# Side-chain swaps in a minibinder against TusC

The starting design is a 66-residue minibinder that lays two helices and a short strand against its target, the sulfurtransferase complex subunit TusC. All structures and effects described here come from a structure prediction model, so real binding may differ.

Starting design: SKEKEKEYKKELEMAEYNVEEIEKLLSDVKSGKVEMSGSIEELEKLVEKAKEQYEKAKKKVAEFLQ

Target: MVNSIVIICEDSPFGKNSAVESIRMGTGLLAIGDIDNCKVVFLQDAIYFLSKNLDPGVLNVKPFTNIMRLIELSGIEIYVHDDALRAAGMEESDLIQMDNIQVVDIKKISEIILEADMNFKY

A model of the two together, with the target as the first chain:
């Protein structure tokens, strides 16, 4: 019955594990195998988690998993809010470069959330 | 072979870890730590599927060692 899931992450990666938990949960749900897609949407201060200049190791609460490698290998679709980048003084080129990471506008984000059968907000 | 045994045991370890993660999601939803839109019954079905994957991996290891 559930075919699509979106995970919404808005919290800053500093002092919180929300971004790491969002990625781990999204890949875990995708791994169950009965779900057509699982997307992670990064809004507000969460976008800092994907910055080239952030050391993900200092944010890792679960030491056996490299979270950036998990993103790349899982192929989980990640969407970053363009206005959040602008508010942070960042550009798309400031983000880690992976095929499964896209910068999108609020219209696309709204479509992703409204079309999902289930969503979770971290 | 030892290589197949290693593969099955690694699969079992990952399946067990995945169950722990998905059960934590359900618990966090019930406590309010994670906001959810959709049916909690459907989330519980996803937890059951993760447990089924774990049981299958466990059977593979048991059958290989017999």
């Amino acid at each position: 019955m559930v075919n699509s899931i979106v995970i919404i992450c808005e919290d800053s990666p500093f002092g919180k594990n929300s971004a790491v938990e969002s990625i781990r949960m999204g890949t875990g749900l995708l791994a169950i195998g009965d779900i057509d897609n699982c997307k992670v949407v990064f809004l507000q201060d969460a976008i800092y988690f994907l910055s080239k200049n952030l050391d993900p190791g200092v944010l890792n609460v679960k030491p056996f998993t490299n979270i950036m490698r998990l993103i790349e290998l899982s192929g989980i679709e990640i969407y970053v809010h363009d206005d959040a980048l602008r508010a942070a003084g960042m550009e798309e080129s400031d983000l880690i470069q992976m095929d499964n990471i896209q910068v999108v506008d609020i219209k696309k984000i709204s479509e992703i959330i409204l079309e999902a059968d289930m969503n979770f907000k971290y | 072979s030892k290589e197949k045994e290693k593969e099955y045991k690694k699969e079992l370890e990952m399946a067990e870890y995945n169950v722990e993660e998905i059960e934590k999601l359900l618990s966090d939803v019930k406590s309010g730590k994670v906001e959810m839109s959709g049916s909690i019954e459907e989330l519980e079905k996803l937890v059951e599927k993760a447990k089924e994957q774990y049981e299958k991996a466990k059977k593979k290891v048991a059958e290989f060692l017999q």

The binder's strand pairs with the backbone of target N119 and K121, while binder L25, V29, V34, M36 and L43 gather around target F120. Each mutant is built on the best design so far and compared with it.

## S to N at position 37

What does an amide do on the binder's strand? Computed binding goes up, and the swap is carried forward. Both residues make the same backbone hydrogen bond with target N119, which leaves the gain unexplained.

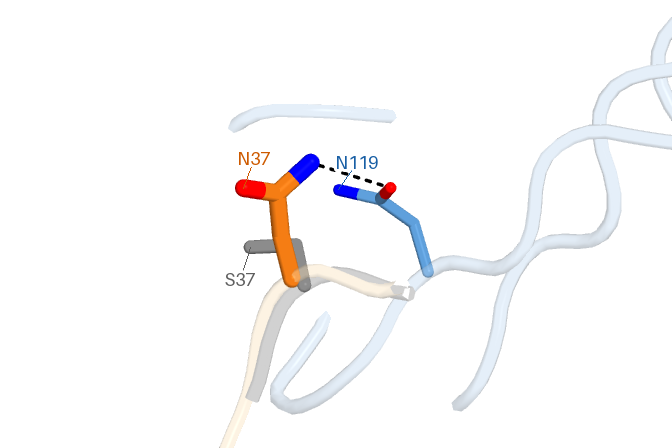
S to N at position 37, with the old side chain gray, the new one orange and target N119 blue. Each close-up shows one of several predicted models, with close polar atoms joined by dashes; some don't hold up in repeat predictions, and the text doesn't count them.

## G to R at position 38

Can this loop take a long, charged side chain? Computed binding holds steady, so glycine stays. Arginine hydrogen-bonds to the backbone of target D117 and rests on M118, both of which glycine only grazes. Contacts lost elsewhere may offset these gains.

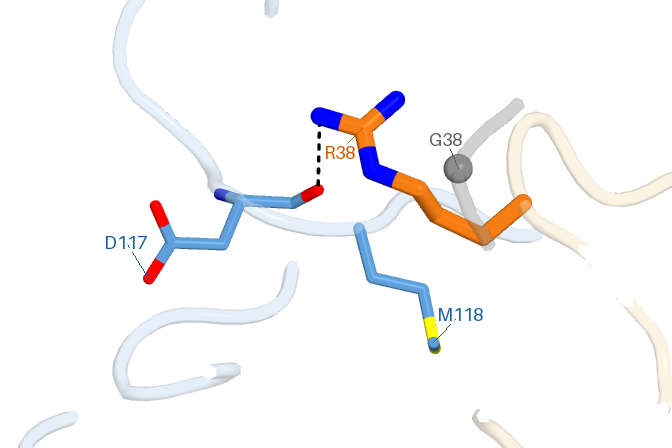
G to R at position 38, beside target D117 and M118.

## K to S at position 24

Does this charge on the first helix matter? Computed binding is about the same, and lysine is retained. Serine gives up the salt bridge to target E21, suggesting that it contributes little.

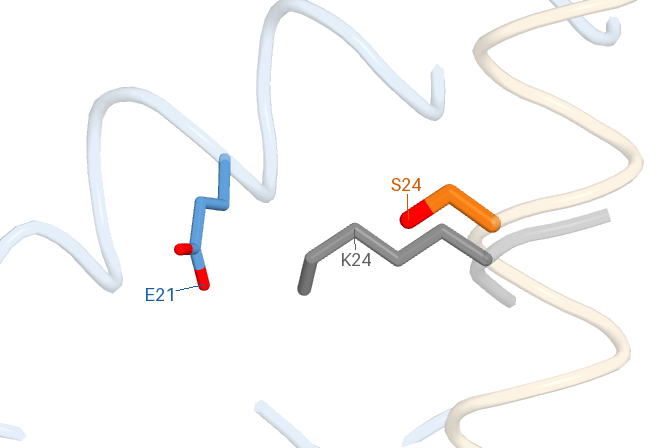
K to S at position 24, with target E21.

## Q to M at position 53

How does a nonpolar side chain fare here on the second helix? The swap leaves computed binding level and is set aside. Methionine still lies against target I32 but loses glutamine's hydrogen bond to its backbone.

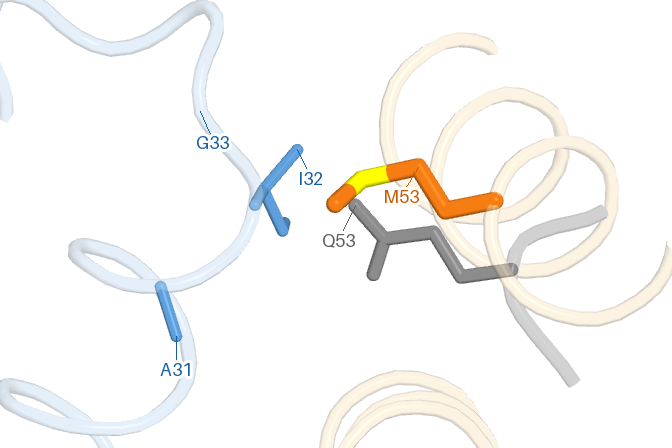
Q to M at position 53, near target A31, I32 and G33.

## E to M at position 35

What if the strand loses its acidic residue? Computed binding hardly moves, and glutamate remains. Packing against target K121 disappears, but the backbone hydrogen bond to it survives and may matter more.

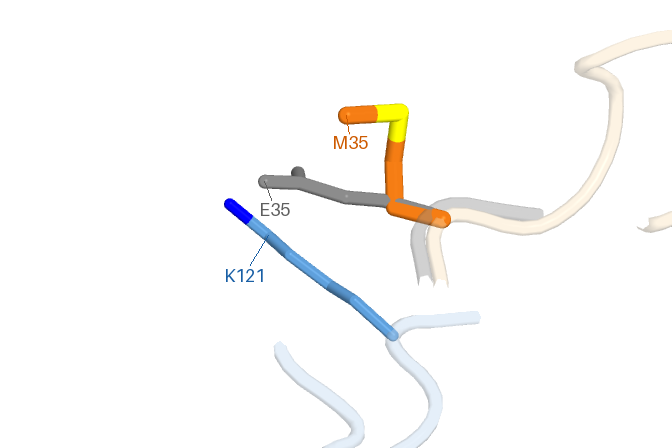
E to M at position 35, with target K121.

## M to G at position 36

What follows from removing this strand side chain? Computed binding goes down. Methionine nestles against target M118 and F120, whereas glycine only brushes N119 and F120. New contacts elsewhere apparently cannot replace that nonpolar packing.

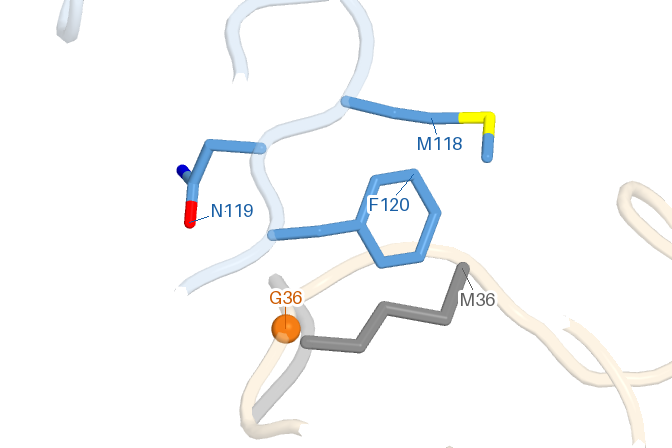
M to G at position 36, beside target M118, N119 and F120.

## N to D at position 18

Does a negative charge register here on the first helix? Computed binding shows no real change, so asparagine stays. Either residue merely skims target G28 and A31.

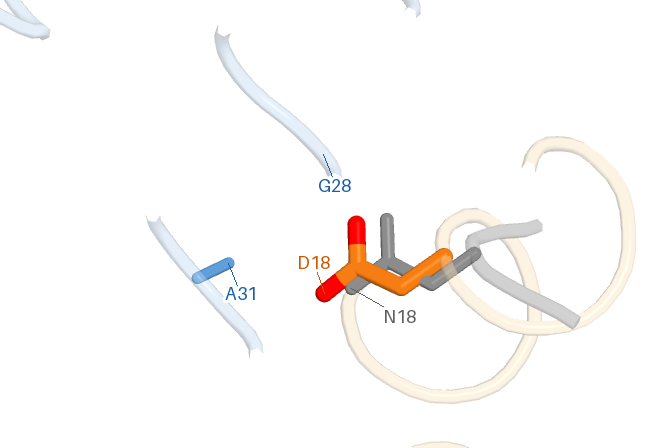
N to D at position 18, near target G28 and A31.

## V to I at position 34

What does one more carbon do in this loop? Computed binding rises, and I34 joins N37 in the best design so far. Like valine, isoleucine sits against target F120 and Y122, and it may fill the space beside their rings more fully.

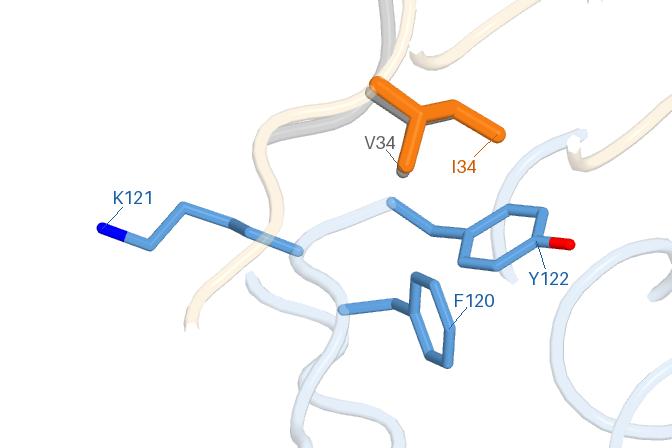
V to I at position 34, with target F120, K121 and Y122.

## Y to F at position 17 and L to E at position 25

How does the first helix respond to losing a hydroxyl and gaining a charge? Computed binding falls, and neither swap is kept. Binder position 17 loses its faint contact with target R24. At position 25, glutamate keeps target M25 but loses F120 and Y122. A charge probably suits that nonpolar patch poorly, though this mutant cannot separate the swaps.

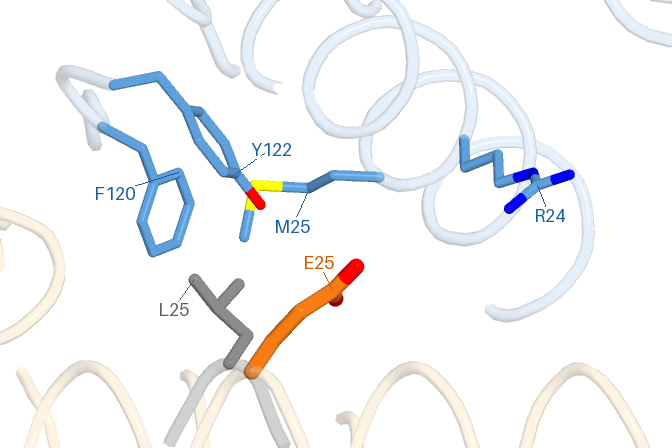
L to E at position 25, with target R24, M25, F120 and Y122.

## L to I at position 25

Does the placement of a branch matter? Computed binding goes down sharply. Isoleucine reaches the same target M25, F120 and Y122, but binder I34 loses contact with F120. Branching nearer the backbone may disturb the fit of the whole cluster.

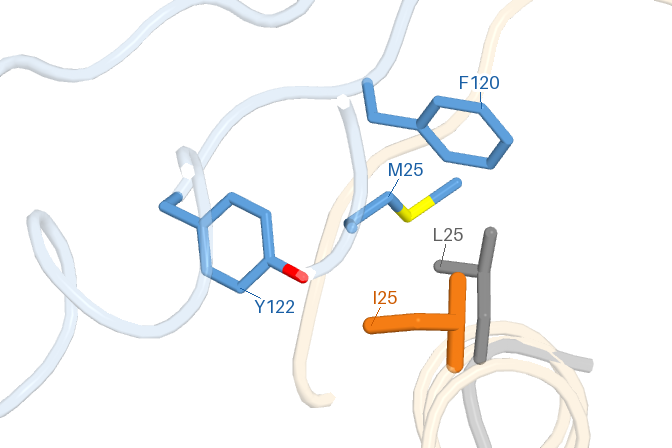
L to I at position 25, beside target M25, F120 and Y122.

## L to N at position 43

What happens when this second-helix residue turns polar? Computed binding drops steeply. Leucine touches target M118 and F120, while asparagine keeps only F120, and binder L25 and N37 lose contacts too. The amide is probably a poor match for these nonpolar neighbours.

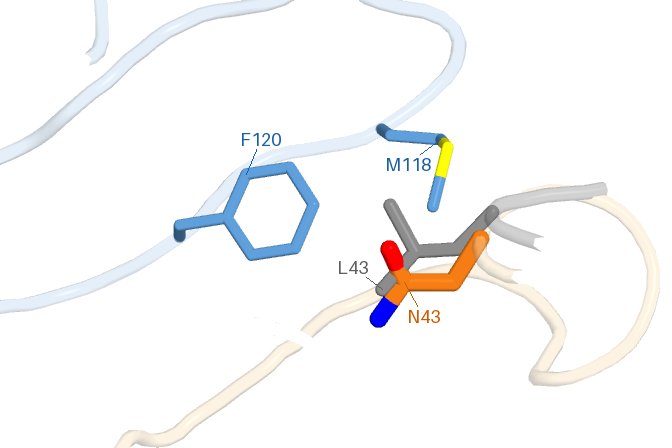
L to N at position 43, with target M118 and F120.

## Y to F at position 17

What does this swap do alone? Computed binding is essentially unchanged, and tyrosine stays. Phenylalanine leans on target R24, which tyrosine only grazes. This points to glutamate at position 25 as the likely cause of the double mutant's decline.

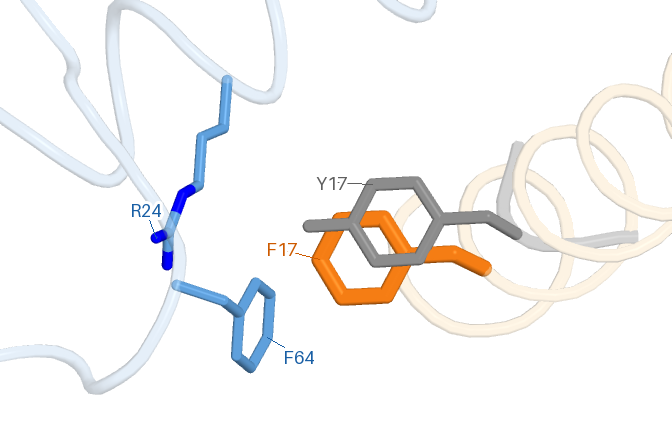
Y to F at position 17, near target R24 and F64.

## I to L at position 34

Are these isomers interchangeable in the loop? Computed binding goes down with leucine. It still meets target F120 and Y122, but binder L25 loses touch with Y122, again suggesting that positions 25 and 34 pack as a unit.

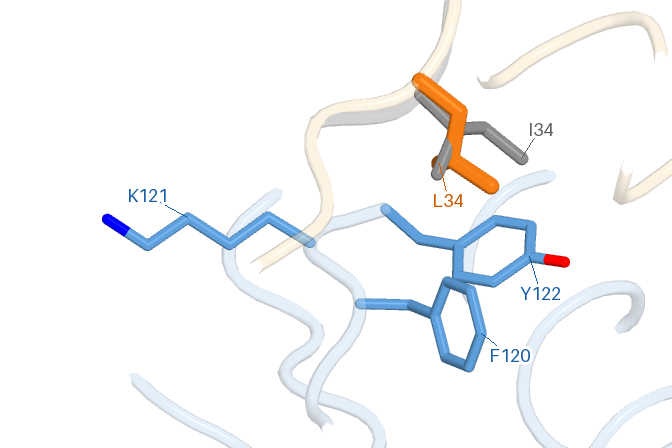
I to L at position 34, with target F120, K121 and Y122.

## E to Q at position 21

What comes of neutralizing this acid on the binder's first helix? Computed binding stays level, and the swap is left behind. Neither residue has more than fleeting contact with target M25.

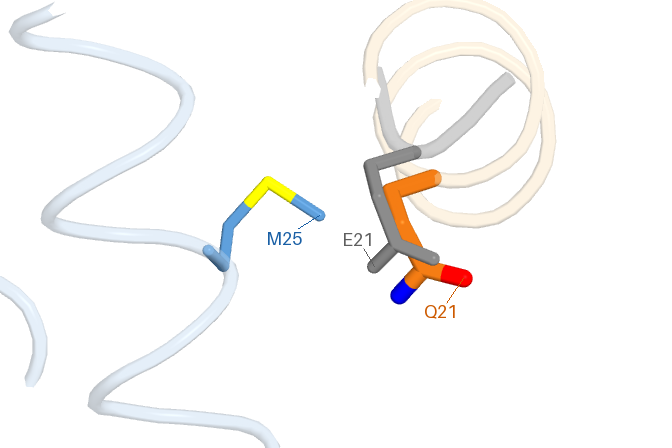
E to Q at position 21, near target M25.

## M to I at position 36

Can a branched side chain stand in for methionine? This mutant's computed binding declines. Both residues contact target M118 and F120, so the partners alone give no explanation. Since glycine also falls short, methionine's reach and flexibility may be what counts.

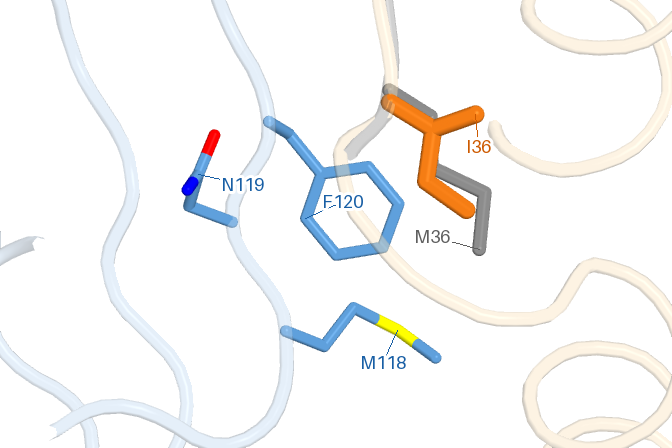
M to I at position 36, beside target M118, N119 and F120.

## G to H at position 38

How does a ring fare just after the strand? Computed binding goes far down. Glycine lightly touches target D117, but the histidine mutant cannot be placed reliably on the target, so its contacts are unknown. Size alone is an unlikely cause, because arginine is tolerated.

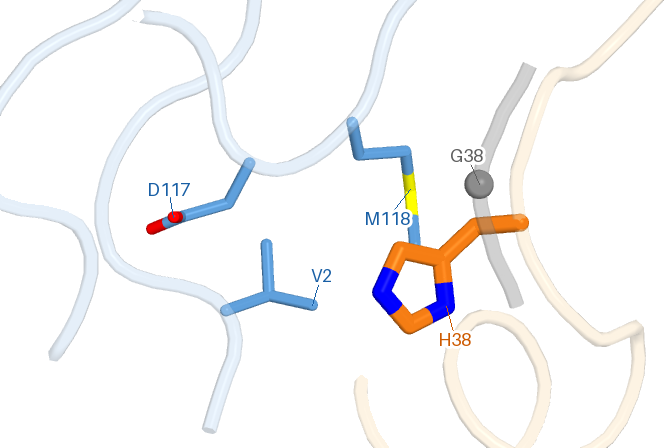
G to H at position 38, with target V2, D117 and M118.

## I to L at position 22 and L to F at position 43

What does reshaping a nonpolar residue on each helix do? Computed binding goes up, and both swaps are kept. Binder L22 settles against target M25, L29 and I32, which isoleucine scarcely reaches. Binder F43 keeps leucine's partners, target M118 and F120, with a larger surface, and binder Y17 gains packing on target R24. Neither swap is tested alone, so the gain belongs to the pair.

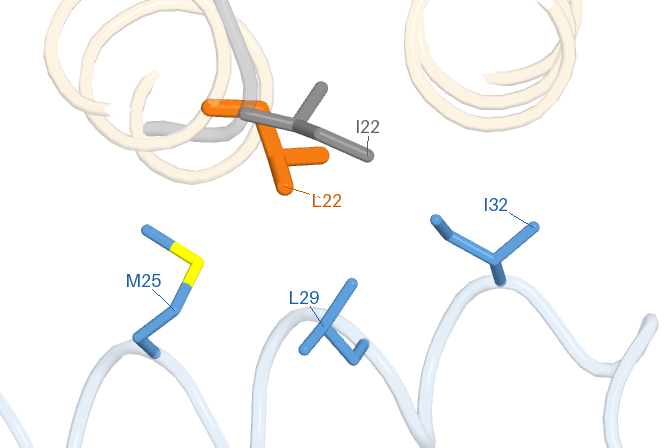
I to L at position 22, beside target M25, L29 and I32.

## What TusC wants from a binder

The best design overall carries L22, I34, N37 and F43, and its computed binding is far above that of the start.

Final design: SKEKEKEYKKELEMAEYNVEELEKLLSDVKSGKIEMNGSIEEFEKLVEKAKEQYEKAKKKVAEFLQ

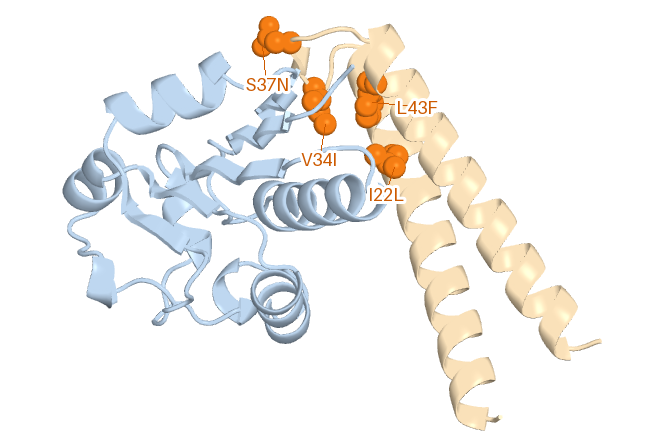
The final complex, with the target pale blue, the binder pale orange and the changed side chains as orange spheres.

The predictions favor a closely fitted nonpolar cluster over target M118, F120 and Y122, built from binder L25, I34, M36 and a large hydrophobic residue at position 43. Phenylalanine there does well together with binder L22, which covers the target helix at M25, L29 and I32. Alongside, binder positions 35 and 37 pair with the target strand through their backbones. Asparagine is preferred to serine at 37, and in the final model it makes an additional hydrogen bond with target N119.

The swaps tried at binder positions 17, 18, 21, 24, 35 and 53 make little difference on their own. The predictions disfavor polar residues at 25 or 43, glycine or isoleucine at 36, and histidine at 38. Within the cluster, shape appears to matter as well as hydrophobicity: even exchanging leucine and isoleucine at 25 or 34 lowers computed binding.